Side-chain changes in a minibinder against a Sphingomonas pyridoxamine 5'-phosphate oxidase family protein

A phenylalanine on a strand marked the site, lying between a largely hydrophobic patch and a polar region bearing an arginine and a lysine. The target was a pyridoxamine 5'-phosphate oxidase family protein from Sphingomonas, and the binder had 90 residues. All structures and binding outcomes described here were computed, not measured.

Target sequence: MDAALTQEVSVEDQAARILDARRVMAISTVRPDGWPQTTIVGYANDGLTIYFIIFRSSQKFANIQHDDRISIAVGEEPRDLRHLEAVYAGAHVFEVTDLKQAEHAWRLLTHRHPNLTQFEVPDKAETALMCANCKHVSVLDYSQGIAGQKTIW

Starting binder sequence: HILSMEEILEQARNGEIKSKPIFKYHGHASPLEQQEFLRALQEIAAEQQSELLVDLLLLFVLFGAIDDEDPEYRSMNPEEQIEYSKKRDQ

The two are predicted to dock like this:
């Protein structure tokens, strides 16, 4: 991007700002039978990289082993349409195995969810720390008009 | 110390879960056992009107999604899941 374009709020920056302001997302994973499963999950992000923790015994963990593509929605019902903000994303998801990345993700998660420290450090035998790299991102922001949706591929 | 699901329920019933750290859920429990644990904890939280127990439930839901599918379906392997859905979709 040239210098003139860096003065505008990019879709990536706008999406990151909305993600920074929230703690909970809806994720859709694909069951082995092809039906989507949509669940509510706590998260923390670093830009468009999203971290979350799930149990290895959950259906969503099994779905991800079968198909690593997920769909994400972050947003909430606004008091006023002019305050409607949302991020919709398609992502590839994988389990974090790098120690430095896991430490970074844990700091982000505990900062966003302070009550998480009521648990001991996650036991890898029972839980999986997941990383979603957003690939298709759409931002909805009605504060700038109804046609405020932007998409990155 | 790490507490079992049964110990967590016992301590919850007795009002013994305070602001102290509570260890994570053991993942070796079957899907049905996990669902029963969450149901029991929810009942105790409602009976006691305990915000602490509601916060604990929320943490399990948000960071484990333990009760994220029908336990019968969750207990199947992928091949069984596919076959189960074919019967129901017929």
């Amino acid at each position: 991007m040239d210098a003139a374009l860096t003065q505008e709020v990019s879709v990536e920056d706008q999406a990151a700002r909305i993600l920074d302001a929230r703690r909970v997302m809806a994720i859709s994973t694909v069951r082995p039978d092809g039906w989507p499963q949509t669940t509510i999950v706590g998260y923390a992000n670093d830009g468009l990289t999203i971290y979350f923790i799930i149990f290895r015994s959950s259906q969503k963990f099994a779905n991800i082993q079968h198909d690593d593509r997920i769909s994400i929605a972050v947003g909430e019902e606004p008091r006023d349409l002019r305050h409607l903000e949302a991020v919709y994303a398609g992502a590839h998801v994988f389990e974090v195995t790098d120690l430095k990345q896991a430490e970074h993700a844990w700091r982000l998660l505990t900062h966003r969810h302070p009550n998480l420290t009521q648990f001991e450090v996650p036991d890898k035998a029972e839980t999986a720390l997941m990383c979603a790299n957003c690939k298709h991102v759409s931002v909805l922001d009605y504060s700038q008009g109804i046609a405020g949706q932007k998409t990155i591929w | 110390h790490i507490l079992s699901m049964e110990e967590i329920l016992e301590q919850a019933r007795n009002g013994e879960i305070k602001s102290k750290p509570i260890f994570k859920y053991h993942g070796h429990a079957s899907p049905l056992e996990q669902q029963e644990f969450l149901r029991a904890l929810q009942e105790i939280a409602a009976e006691q009107q305990s915000e602490l127990l509601v916060d604990l439930l929320l943490l399990f839901v948000l960071f484990g999604a333990i009760d994220d599918e029908d336990p019968e379906y969750r207990s199947m392997n992928p091949e069984e899941q596919i076959e189960y859905s074919k019967k129901r979709d017929q």

Initially, binder helix 2 lay against target F55 and E126, and helix 4 against target H113, L116 and F119. The following loop and helices 5 and 6 met the polar region around target R31, D33, Q59 and K60. Each round altered the working design, meaning the best binder so far.

Round 1 made L62→T in helix 4, where the leucine rested on target V24 and formed a backbone hydrogen bond with target G42. Predicted affinity stayed level, and the change was not kept. The variant could not be placed reliably, but the result suggested that leucine was not essential here.

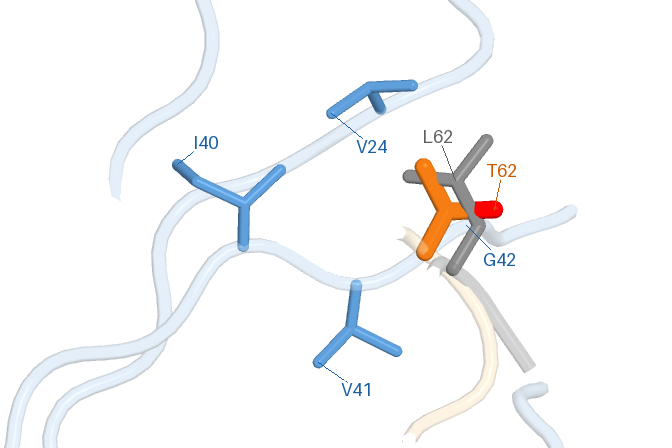
L62→T beside target V24 and G42, with the old side chain gray, the new one orange and target residues blue. Only one of the repeated predictions is pictured each time, with dashes for its possible hydrogen bonds; the text follows the consensus of the predictions, so the two can differ.

Round 2 combined Y25→V and P78→N, replacing residues that lay against target F55 and P32, respectively. The pair did essentially nothing to modelled binding and was dropped. No dependable pose emerged, though neither original side chain appeared critical.

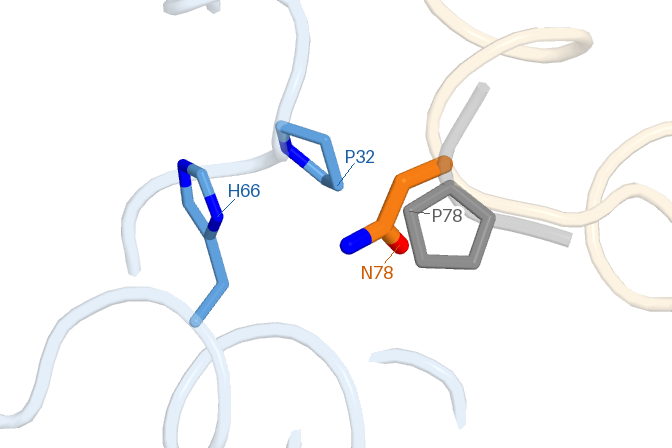
P78→N with target P32 and H66.

Round 3 introduced K24→I, F63→L, Y73→W and I82→L. The lysine had grazed target E120 and D123, and the phenylalanine had contacted target G42, H113 and L116. The tyrosine had hydrogen-bonded to target R31 and D33, while the isoleucine met target P32 and D33. The set probably left the binder binding less tightly, according to the prediction, and was discarded. Its geometry was uncertain, but losing the phenyl ring or the tyrosine hydroxyl was a plausible cause.

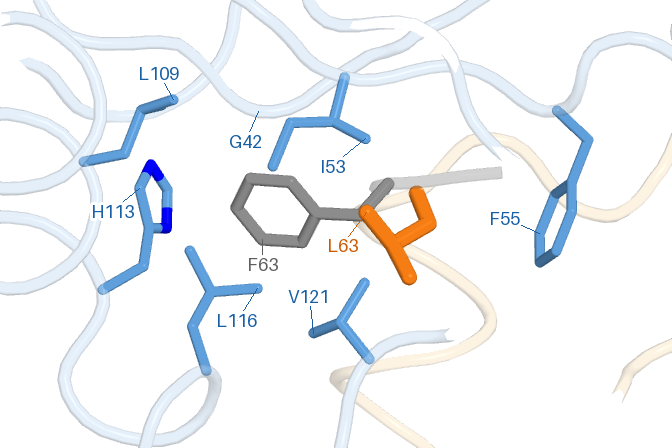
F63→L among target I53, F55, H113 and L116.

Round 4 tested F23→L, L62→S, G64→I and R74→S. Apart from L62, with its contacts to target V24 and G42, these residues only brushed the target: F23 near target F119, G64 near target F55, and R74 near target S57 and Q59. The computed interaction became neither stronger nor weaker, and the working design stood. In a shifted pose, L23 reached target F55 and S74 hydrogen-bonded to target Q59, while binder Y25 and I66 left F55, so gains may have offset losses. Binder S62 retained the bond to target G42, which required only backbone atoms.

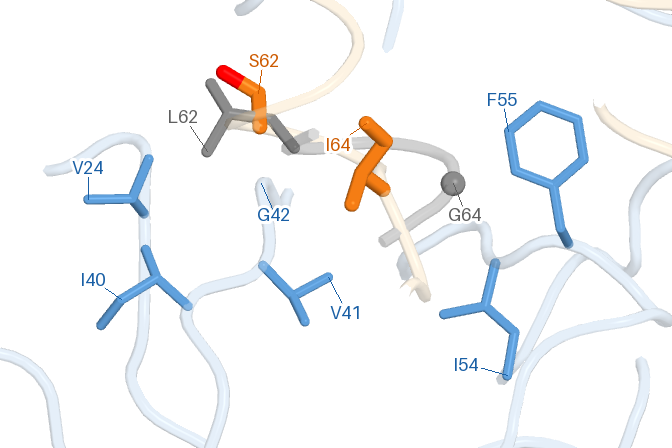
L62→S and G64→I near target V24, G42 and F55.

Round 5 made F23→Y, D55→F, D68→M and Y73→H. Binder F23 and D55 had only glancing contacts, whereas Y73 bonded to target R31 and D33. Binder D68 formed a salt bridge with target K60 and accepted hydrogen bonds from the target backbone at Q59 and K60. Judged against the working design, the set conferred diminished predicted binding and was rejected. No reliable structure was obtained. Methionine cannot reproduce a carboxylate's polar bonds, and histidine is shorter than tyrosine, so either could have contributed.

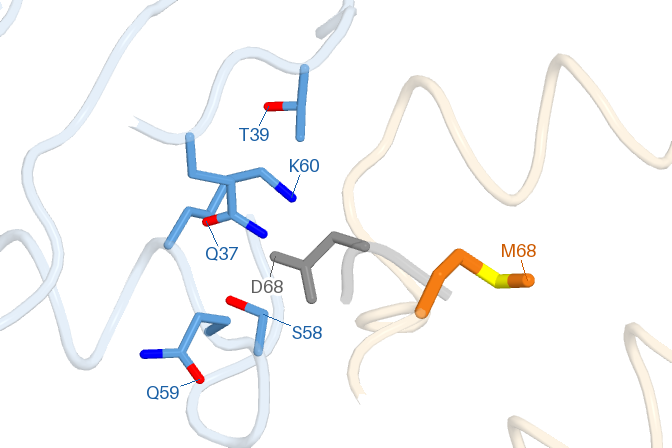
D68→M beside target Q37, S58, Q59 and K60.

Round 6 paired Y73→G with S85→T, at positions that both hydrogen-bonded to target R31 and D33. Predicted affinity fell, and neither change was retained. The binder's placement was unresolved. Glycine removed both ring and hydroxyl and tends to destabilize helices, making it a likelier cause than threonine, which kept a hydroxyl.

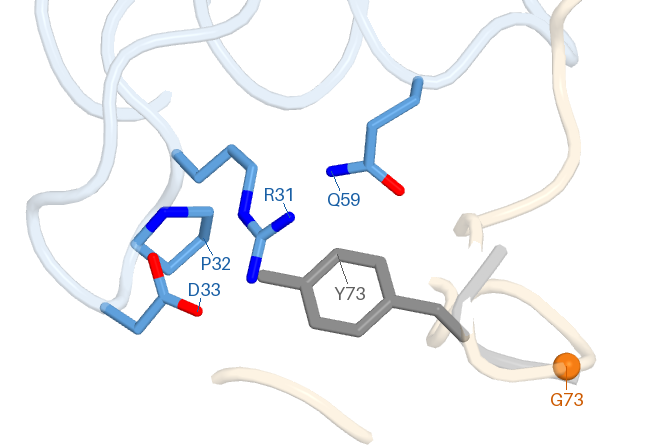
Y73→G near target R31, D33 and Q59, with the variant laid onto the earlier design's pose.

Round 7 combined K24→R, F63→I, G64→N and E69→F. Binder K24 and G64 had scarcely met the target, but F63 sat against target H113 and L116, and E69 formed a salt bridge with target R31. The combination reduced modelled binding and was set aside. Without a trustworthy pose, loss of the ring at position 63 or the charge at position 69 remained only a possible explanation.

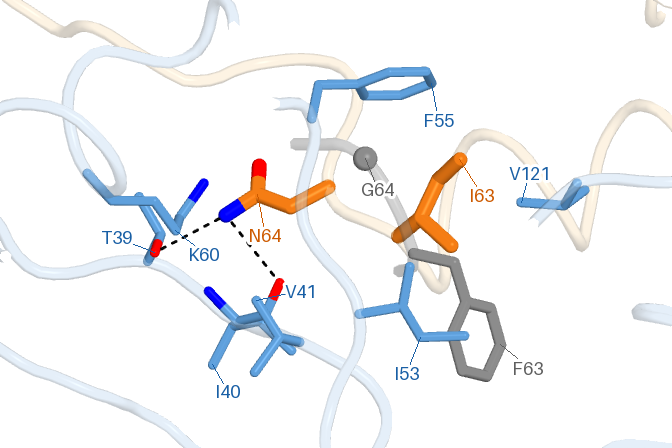
F63→I and G64→N among target I53, F55 and K60.

Round 8 introduced H1→K, A65→E, Y73→A and Q81→Y. The histidine had no persistent target contact, the alanine touched target K60, the tyrosine bonded to target R31 and D33, and the glutamine bonded to target Q59. The resulting binder was expected to bind less tightly and was not kept. Its contacts could not be assigned, although the decline matched those in the other rounds that replaced Y73.

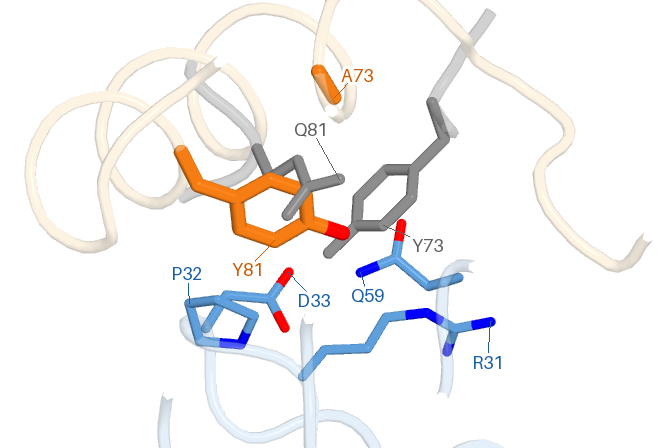
Q81→Y and Y73→A with target R31, P32, D33 and Q59.

Round 9 made Q34→S and E69→R. The glutamine had hydrogen-bonded to target S57, and the glutamate had paired with target R31. The changes made the predicted interaction weaker and were discarded. The pose was uncertain, but an arginine facing another arginine could have turned attraction into repulsion.

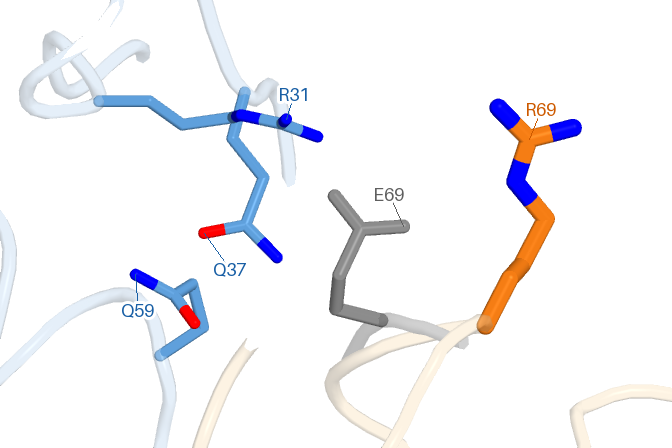
E69→R beside target R31, Q37 and Q59.

Round 10 tested E69→K with Q81→L, replacing the same partner of target R31 and a hydrogen-bond partner of target Q59. This pair conferred diminished binding in the model, and the working design remained. Again no pose was dependable. Phenylalanine, arginine and lysine at binder position 69 had all accompanied declines, pointing to the lost negative charge, though none was tested alone.

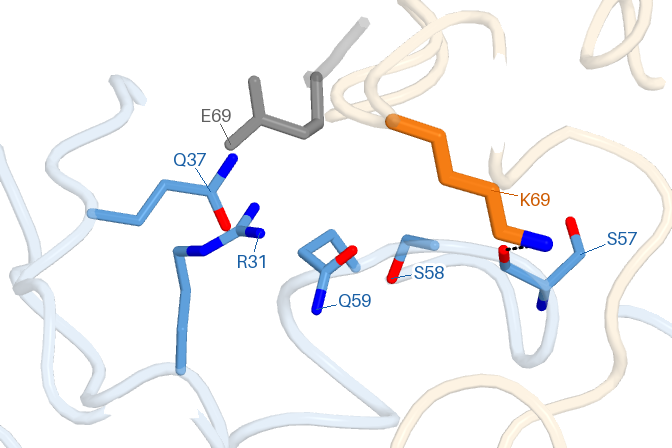
E69→K near target R31, Q37 and Q59.

Round 11 made the single change L62→H, at the leucine adjoining target V24 and G42. Computed affinity held level, and the leucine stayed. The histidine could not be located with confidence. Its tolerance, like that of threonine and serine, suggested that this position then contributed mainly through its backbone.

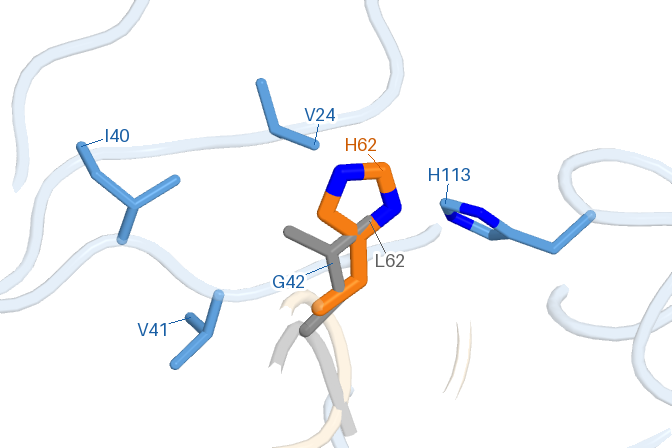
L62→H among target V24, G42 and H113.

Round 12 combined Y25→F, A46→V, V54→E and D55→S. Binder Y25 lay on target F55 and binder D55 grazed target N115, while the other two had no lasting target contact. The effect on predicted binding was essentially nil, and the set was dropped. Binder F25 now met target F119 and S55 hydrogen-bonded to target N115, but A65 left target K60. The rearranged contacts were apparently worth about as much as the old ones.

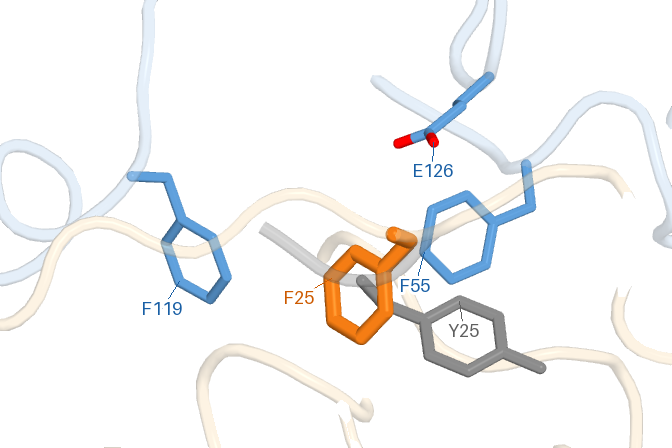
Y25→F with target F55, F119 and E126.

Round 13 paired H26→Y with Q34→N. The histidine had hydrogen-bonded to target E126, and the glutamine to target S57. The variant was predicted to bind far more tightly and became the working design. The pose shifted, with binder Y26 settling on target F55 in place of Y25, while N34 made no steady contact. Binder S19 and K20 gained contacts along the target loop at F119 and E120, and binder F63 moved off target G42 and H113. The larger aromatic side chain may have seated helix 2 better, although the two changes were not separated.

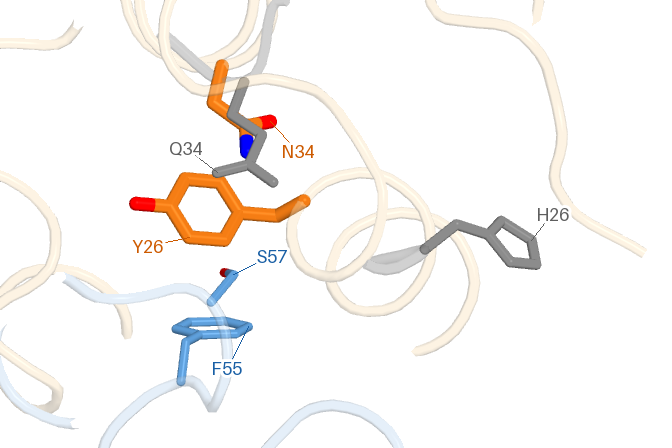
H26→Y and Q34→N near target F55 and S57, with the old binder laid onto the new pose.

Round 14 introduced G27→A, L56→A, L58→I and L62→M. Binder G27 had skimmed target F55, S57 and E126, and L58 had skimmed target N115. Binder L56 rested on target F119, and L62 now lay against target G42, H113 and L116. The set made the computed interaction far weaker and was rejected. Binder A27 pressed on target F55 and E126, and A56 still reached target F119. Binder M62 kept its backbone bond but packed only against target H113, and binder F23, K24 and D55 also lost contacts. Crowding at position 27 or looser packing along helix 4 could have been responsible, though the earlier tolerance at position 62 cautioned against blaming methionine alone.

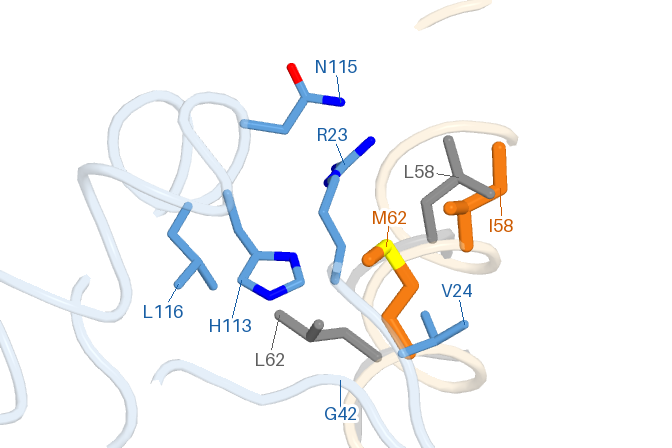
L62→M and L58→I beside target G42, H113, N115 and L116.

Round 15 made D67→E, at a loop residue with no stable target contact. Judged against the working design, the change conferred improved predicted binding and was carried forward. The glutamate formed a salt bridge with target K60 and hydrogen-bonded to target Q37 and the backbone of Q59 and K60, much as binder D68 had engaged this spot at the start. The extra methylene probably let the carboxylate reach these donors from the shifted pose.

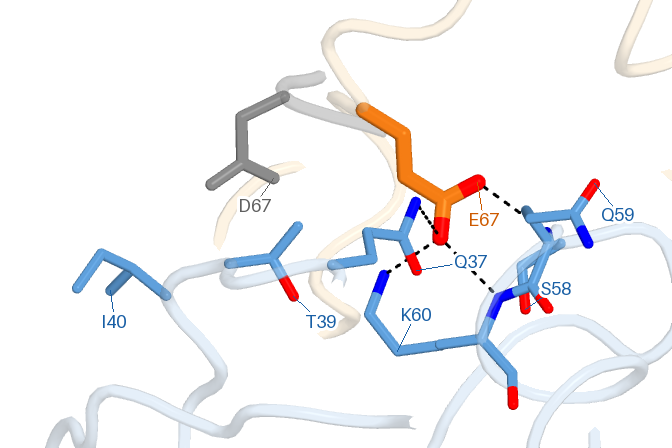
D67→E among target Q37, S58, Q59 and K60.

Round 16 tested Y26→M and F63→I. Both rings lay against target F55, and F63 also met target I53, L116 and P122. Predicted affinity fell sharply, and both aromatic residues were retained. The replacements still touched target F55, but I63 no longer reached target L116 or P122, and binder L59, F60 and L62 lost contacts too. Aliphatic side chains seemingly filled this surface less well than flat rings, though the share due to each change was unknown.

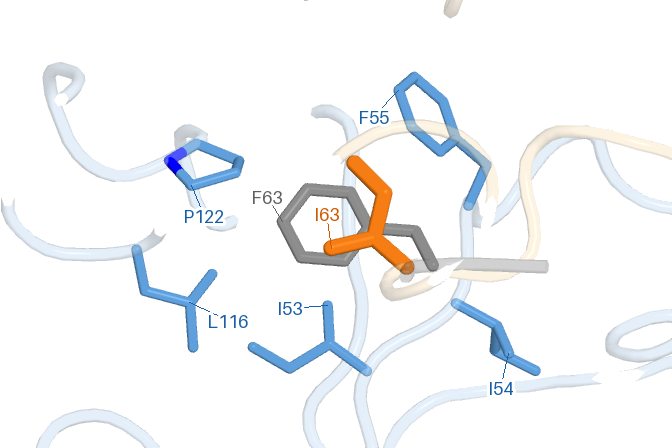
F63→I with target I53, F55, L116 and P122.

Round 17 combined A12→V, N34→Q, D55→E and R74→M. The first two residues had no steady hold on the target. Binder D55 engaged target Q118 and F119, while R74 bonded to the backbone of target S57 and lay along S58 and Q59. The set improved modelled binding and was adopted. Binder Q34 regained its hydrogen bond to target S57, E55 preserved the aspartate's contacts, M74 rested on target S58, and V12 remained uninvolved. Binder D68 also took over contacts with target Q37 and S58 from E67. The restored bond may have helped, but no change could be credited individually.

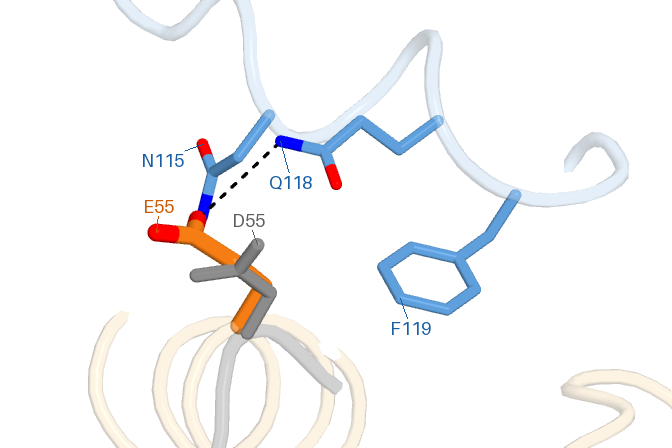
D55→E beside target N115, Q118 and F119.

The design from round 17 was the best overall, with a confidently modelled interface and far better predicted binding than the start. It carried A12→V, H26→Y, D55→E, D67→E and R74→M, position 34 having returned to glutamine.

Final binder sequence: HILSMEEILEQVRNGEIKSKPIFKYYGHASPLEQQEFLRALQEIAAEQQSELLVELLLLFVLFGAIEDEDPEYMSMNPEEQIEYSKKRDQ

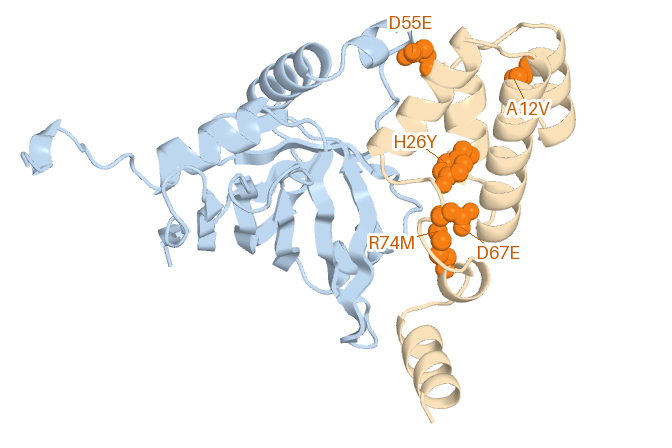
The whole final complex, with the target pale blue, the binder pale orange and side chains that differ from the start as orange spheres.

Overall, the predictions favored aromatic side chains at binder positions 26 and 63 against target F55, supported by helix 4 leucines on target L116 and F119. In the polar region, they favored a carboxylate at binder position 67 or 68 within reach of target Q37, Q59 and K60, and another at position 69 facing target R31. They also favored tyrosine at binder position 73, bonding to target R31 and D33. Binder position 62 supplied a backbone bond to target G42 and tolerated several side chains in the starting design. The changes to avoid, mostly inferred from combined edits, were aliphatic replacements for the rings on target F55, removal or reversal of the engaged acidic charges, and substitution of binder Y73. The predictions also disfavored enlarging binder G27 while reshaping the helix 4 leucines.